# Substitutions in a helical minibinder against a MoaF-like domain

This site on the MoaF-like domain-containing protein offers few large hydrophobic side chains. Much of it consists of loops rich in glycine and aspartate, so a binder must compete with water for exposed backbone and carboxylates. All structures and effects on binding described here are computed, and none is measured.

Target sequence: MITQLTGRSYRFDLGDLLVRFTFDSPTQGSFVVVQGAGLAPDGHAETVALNLQEIREGVFLNSWTEASGATVTHLEDFENGKLYSNVTVDGTLHHFVGTIKEA

Starting binder: GPSPEEALDILVNGGATLEEMYLILRYLVRRLARANAELRAAERDGGTTEEQLEQAQEAVSRANQAIYDGKQWLKENLPPEDAQRIMARATAQ

Predicted complex (target, then binder):
């Protein structure tokens, strides 16, 4: 259930891109960029409106738009600790695969 | 080679051509990739001191900041199509 994520924080480790993400509610998330991979400054923090859908038990499609205009679409597999992330910044689509751990 | 800050200065203030701007940005992207690899190696090595880990983290942060600042300068100072081409080429390498 989507509400089971509320209040919990996760480390999204995508290699060069490392983000600490907190689910504030079913429709809002807050994150801090720990390592920005040239896409954002380290330490950048933002609160975003989420489109969050559980597509299978423990697996979520999660997307948002950032103030810069960047878009993020995640497939978050909490059951296996696996993250697939598509990030568009400045018109370029970047693909990342990585891991999820509760922070 | 130059520090991330020196490379950024050359990009911004060095009278660089579009091709030179691409090469400098590509250099920074490659430097970031190396810094990240070194940080991950340091994290796995049980003998790494706290100071060595902090220095590795700082190297990543400096490269990342230079890339971000360079991209912002390109977007603010070049026609959008030139800036986009440079950024796309530099990250495709």
């Amino acid at each position: 259930m989507i509400t089971q994520l509320t209040g919990r924080s996760y480390r999204f480790d995508l290699g060069d891109l490392l983000v600490r993400f907190t689910f504030d509610s079913p429709t809002q998330g807050s994150f801090v960029v720990v390592q920005g991979a040239g896409l954002a400054p380290d330490g950048h923090a933002e609160t975003v409106a989420l489109n969050l859908q559980e597509i299978r038990e423990g697996v979520f499609l999660n997307s948002w738009t950032e103030a810069s205009g960047a878009t993020v679409t995640h497939l978050e597999d909490f059951e296996n600790g696996k993250l697939y992330s598509n990030v568009t910044v400045d018109g370029t689509l970047h693909h990342f695969v990585g891991t999820i751990k509760e922070a | 080679g130059p520090s991330p800050e020196e490379a950024l200065d050359i990009l911004v203030n060095g009278g660089a051509t579009l091709e030179e701007m691409y090469l400098i940005l590509r250099y920074l992207v490659r430097r970031l990739a190396r810094a990240n690899a070194e940080l991950r190696a340091a994290e796995r090595d049980g003998g790494t001191t706290e100071e060595q880990l902090e220095q590795a983290q700082e190297a990543v942060s400096r490269a990342n900041q230079a890339i971000y600042d360079g991209k912002q300068w390109l977007k603010e100072n070049l026609p959008p199509e030139d800036a986009q081409r440079i950024m796309a080429r530099a990250t495709a390498q």

At the start, binder helix 2 meets target D13, G15, D16 and A37. Helix 3 follows the target loop from G36 to D42, and both helices 3 and 4 reach target D90. Each trial modifies the parent sequence, meaning the best design so far, and is compared with it.

## Trial 1: K75R

K75R lowers predicted affinity. The lysine, on helix 3, rests against target D90 and forms a salt bridge with it, whereas the variant has no reliable binding pose. Arginine keeps the charge, so lysine's shape or reach probably matters too. K75 stays.

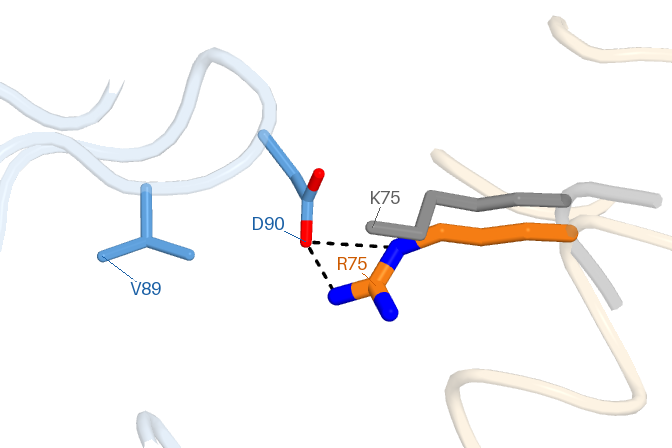
K75R beside target V89 and D90, with the old side chain gray, the new one orange and the target residues blue. Each close-up shows one of several predicted models, with close polar atoms joined by dashes; the text goes by what most predictions agree on, which may be fewer bonds.

## Trial 2: Y68N

With Y68N, predicted affinity falls sharply. The tyrosine on helix 3 lies against target A40 and P41, and the variant cannot be placed with confidence. A small amide probably cannot replace a broad ring over this nonpolar patch. The parent sequence keeps Y68.

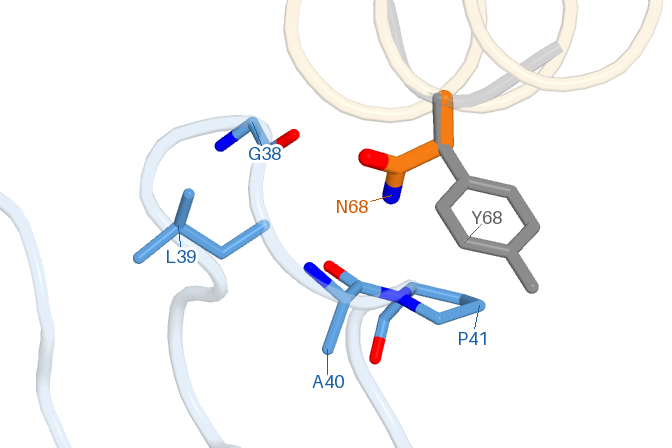
Y68N overlaid on the parent pose, with target G38, L39, A40 and P41.

## Trial 3: L39V and N64W

Together, L39V and N64W cause a large fall in predicted affinity. Binder L39, on helix 2, only grazes target Q35. Binder N64, on helix 3, sits against target G36 and hydrogen bonds to D42 and the backbone of G38 and A40. No dependable pose emerges. Tryptophan plausibly disrupts that polar network, but the trial does not separate the substitutions, and both are dropped.

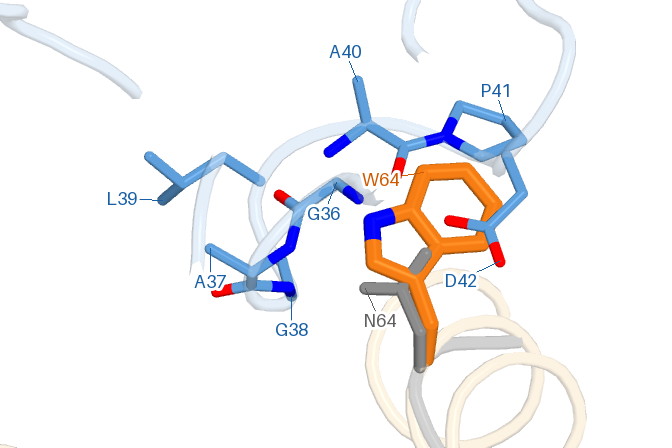
N64W superimposed on the parent pose, beside target G36 through D42.

## Trial 4: I67T

I67T raises predicted affinity. On helix 3, isoleucine packs against target G38, while the smaller threonine only brushes it, and binder Y68 gains contact with target L39. Less bulk may let the loop settle against the helix. T67 enters the parent sequence.

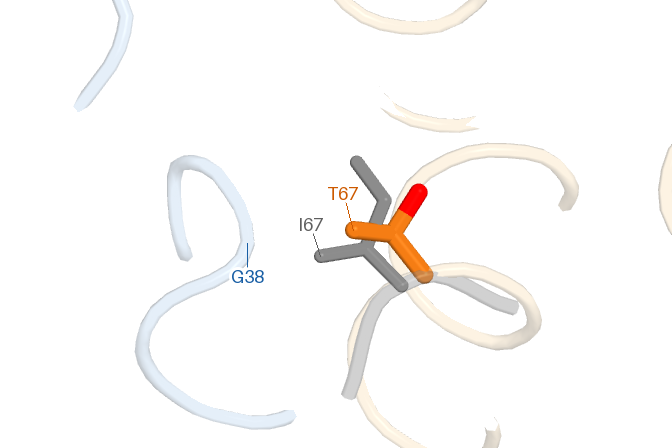
I67T next to target G38.

## Trial 5: N64Y

Predicted affinity falls steeply with N64Y. The parent's asparagine now hydrogen bonds to the backbone of target A37 as well as to its earlier partners. The variant's placement is uncertain, but an aromatic ring seems a poor replacement for a compact amide that both donates and accepts hydrogen bonds. N64 is retained.

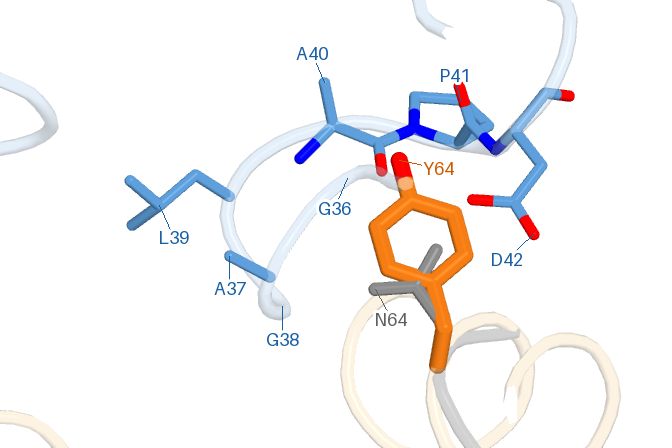
N64Y laid onto the parent pose, along target G36 through D42.

## Trial 6: Q65I

Q65I brings a large fall in predicted affinity. This helix 3 glutamine makes only glancing contact with target P41, yet the variant lacks a trustworthy pose. The contacts do not explain the loss. Q65 stays.

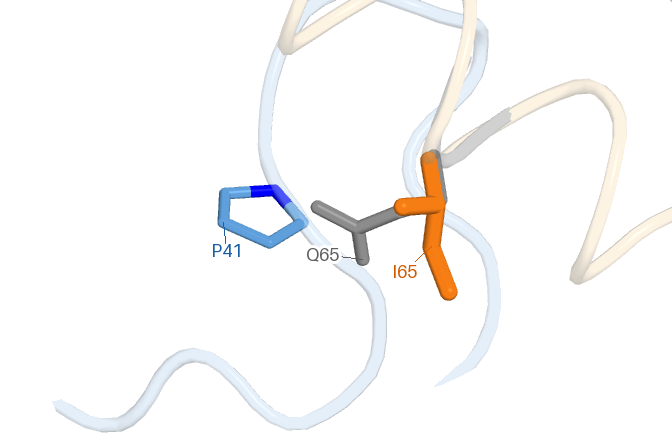
Q65I overlaid on the parent pose near target P41.

## Trial 7: K71N

For K71N, predicted affinity falls far below the parent's. The lysine extends from helix 3 to hydrogen bond with the backbone of target G38. The variant has no well-defined pose; asparagine may be too short for the gap, and it also lacks the positive charge. The substitution is set aside.

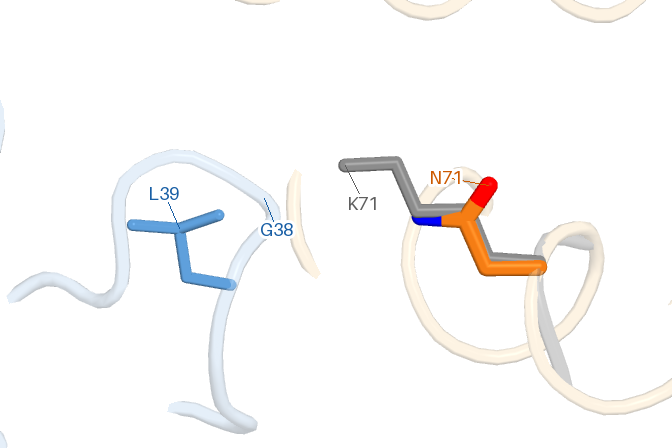
K71N placed on the parent pose, with target G38 and L39.

## Trial 8: N36E and Q84R

The pair N36E and Q84R sharply lowers predicted affinity. Binder N36, on helix 2, touches and hydrogen bonds to target D16. Binder Q84, on helix 4, hydrogen bonds to target T92 and the D90 backbone. The variant cannot be positioned reliably. Glutamate could repel D16 and arginine could fit poorly, but their effects are not isolated. Neither is kept.

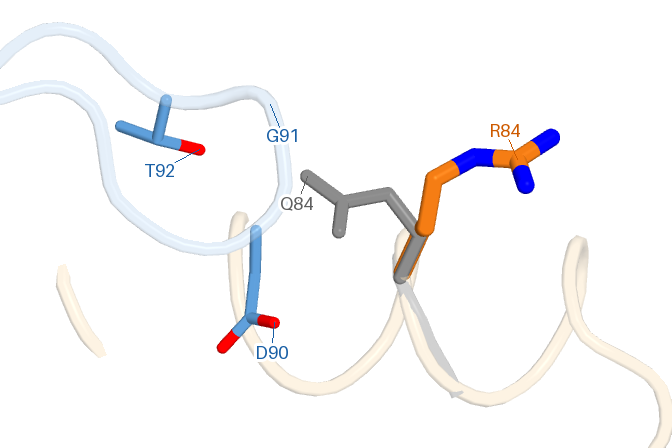
Q84R superimposed on the parent pose, near target D90, G91 and T92.

## Trial 9: K75N

K75N makes predicted affinity fall steeply. No convincing pose remains, and a short, neutral amide cannot reproduce lysine's salt bridge with target D90. Alongside the milder loss with arginine, this suggests that both charge and geometry count. K75 remains.

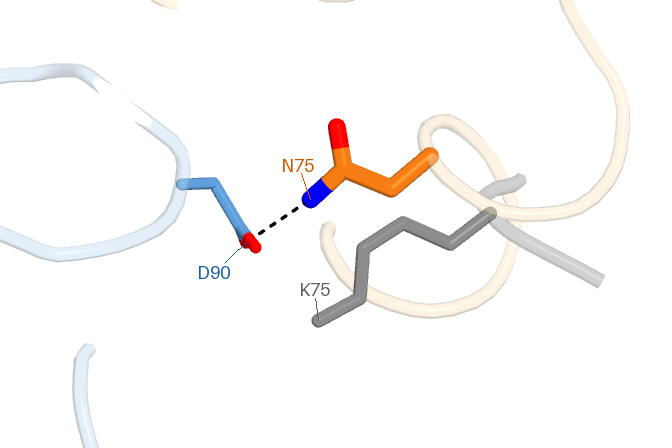
K75N beside target D90.

## Trial 10: N36F

A large fall in predicted affinity follows N36F. The new contacts are uncertain, but a phenyl ring cannot supply asparagine's hydrogen bond to target D16. Glutamate also lacks a side-chain donor, so both variants are consistent with a need for one here. N36 stays.

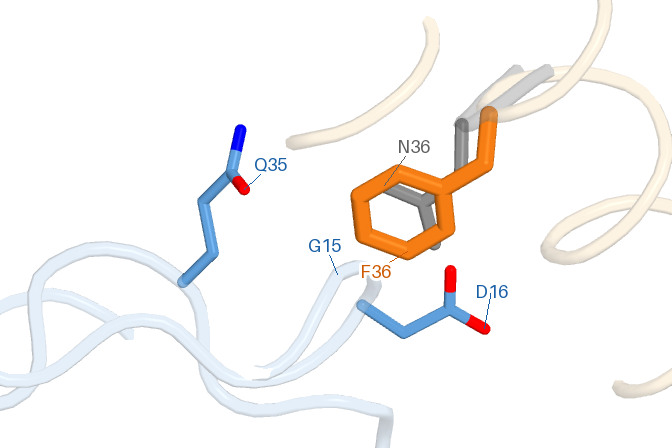
N36F with target G15, D16 and Q35.

## Trial 11: N64Q

With N64Q, predicted affinity falls sharply. Glutamine preserves the amide that bonds to the target's loop backbone and D42, adding only a methylene, yet it yields no reliable pose. Taken with tryptophan and tyrosine, this suggests that the loop has little room for anything longer than asparagine, which is kept.

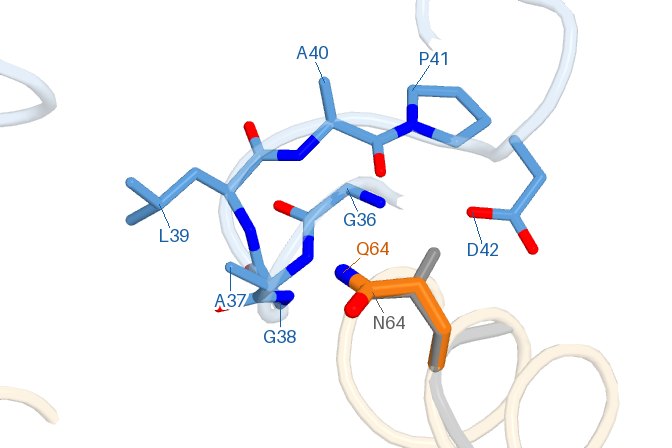
N64Q laid onto the parent pose, against target G36 through D42.

## Trial 12: A16P and P80L

Predicted affinity rises with A16P and P80L. Binder position 16 lies in a loop and position 80 in helix 4, and neither touches the target consistently before or after, so contacts offer no explanation. Proline might stiffen the loop, or leucine might steady the helix, but neither can be credited alone. Both are carried forward.

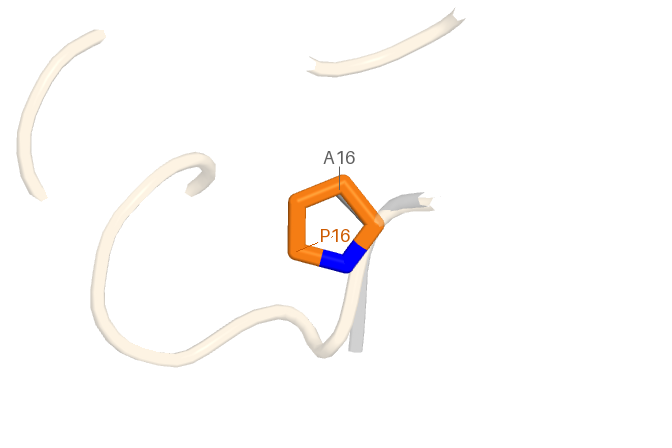
Binder A16P, with no target residue near enough to show.

## Trial 13: R40V

R40V greatly lowers predicted affinity. In the current parent, this helix 2 arginine only skims target D16, and the variant's pose is unresolved. That light contact does not account for the loss. In the starting design, however, R40 forms a salt bridge with target D13 and bonds to the G15 backbone, so its charge and reach may matter. R40 stays.

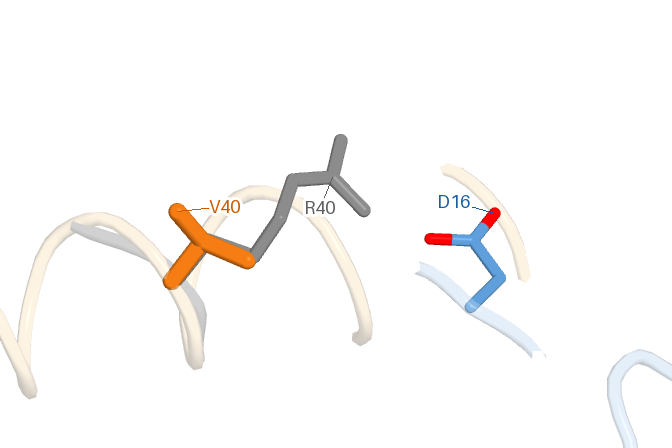
R40V overlaid on the parent pose near target D16.

## Trial 14: R40P

Under R40P, predicted affinity falls steeply. Arginine's light touch on target D16 gives way to no persistent contact, and binder Q84 loses its hydrogen bond to the target D90 backbone. Like valine, proline removes a positive charge near an acidic patch, a plausible shared cause; it may also distort helix 2. The parent sequence is unchanged.

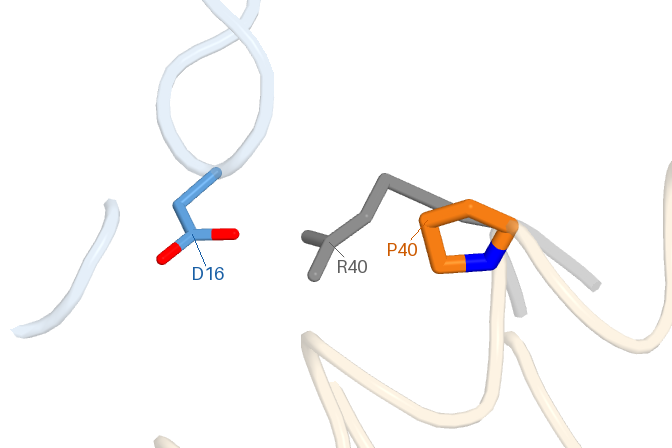
R40P beside target D16.

## Trial 15: A33R

A33R produces a rise in predicted affinity. Alanine at this helix 2 position makes no lasting contact with the target, while arginine just reaches target D16. No salt bridge appears, so the benefit may come from longer-range attraction to the carboxylate. R33 joins the parent sequence.

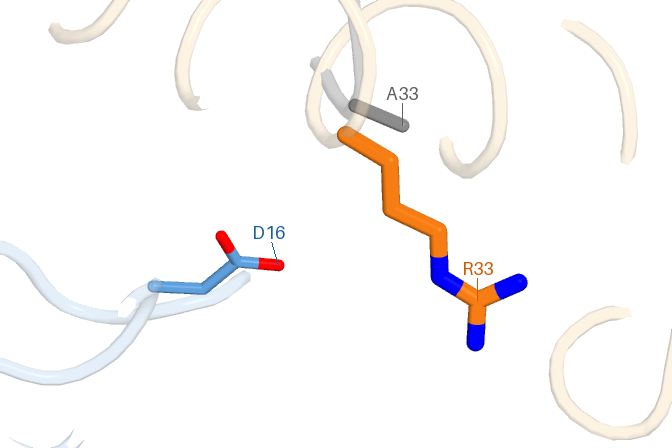
A33R near target D16.

## Trial 16: K71R

With K71R, predicted affinity rises. Lysine's hydrogen bond to the target G38 backbone is exchanged for packing against target L39 and a salt bridge with D90. Binder N36 also gains a hydrogen bond to the target G15 backbone. Arginine's length and charge, both missing in asparagine, probably let it span these target loops. R71 is carried forward.

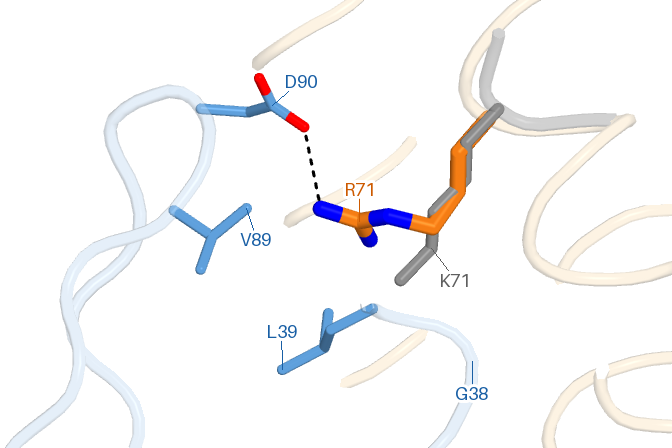
K71R among target G38, L39, V89 and D90.

## Trial 17: Y68V

Y68V sends predicted affinity sharply down. Tyrosine covers target L39, A40 and P41, while the variant cannot be placed with any certainty. Both nonpolar valine and polar asparagine fare poorly, which suggests that the ring's breadth matters more than hydrophobicity alone. Y68 is retained.

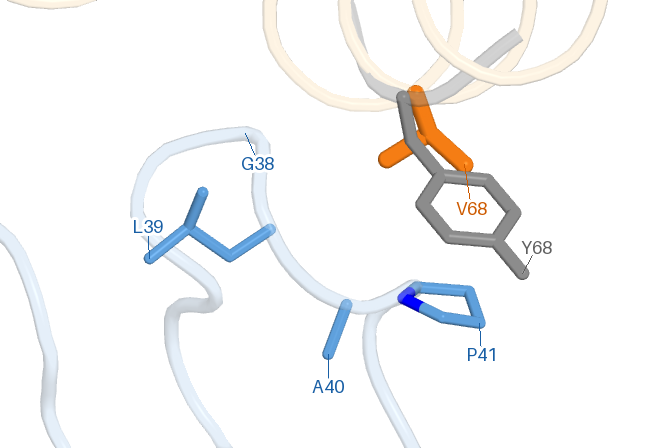
Y68V superimposed on the parent pose, with target G38 through P41.

## The resulting design

The best design overall carries A16P, A33R, I67T, K71R and P80L. Its predicted affinity is far above that of the start, and its interface is modelled with confidence.

Final binder: GPSPEEALDILVNGGPTLEEMYLILRYLVRRLRRANAELRAAERDGGTTEEQLEQAQEAVSRANQATYDGRQWLKENLPLEDAQRIMARATAQ

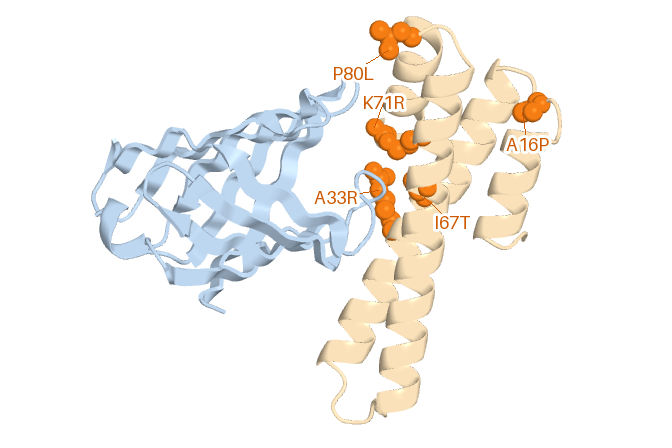
The whole final complex, with the target pale blue, the binder pale orange and side chains that differ from the start as orange spheres.

## What this target wants from a binder

Along the target loop from G36 to D42, the predictions favor a close fit by helix 3. Binder N64 supplies a short amide for the loop backbone and target D42, Y68 lays a broad ring over the nonpolar patch, and the small T67 sits against target G38. Binder L32 and S61 also touch this loop, though neither is varied.

Around target D90, the predictions favor long, positive side chains: arginine at binder position 71 and lysine at 75, with binder Q84 and M87 packing alongside. Near target D13, G15 and D16, they favor a hydrogen bond donor such as asparagine at binder position 36, and arginines at 33 and 40. In the final model, binder R40 forms a salt bridge with target D13 despite the like charge of target R11 nearby.

The predictions disfavor enlarging binder N64, shrinking Y68, placing phenylalanine at 36 or isoleucine at 65, and putting short, neutral residues at 40, 71 or 75. Even a conservative exchange depends on its setting: lysine to arginine raises predicted affinity at 71 and lowers it at 75.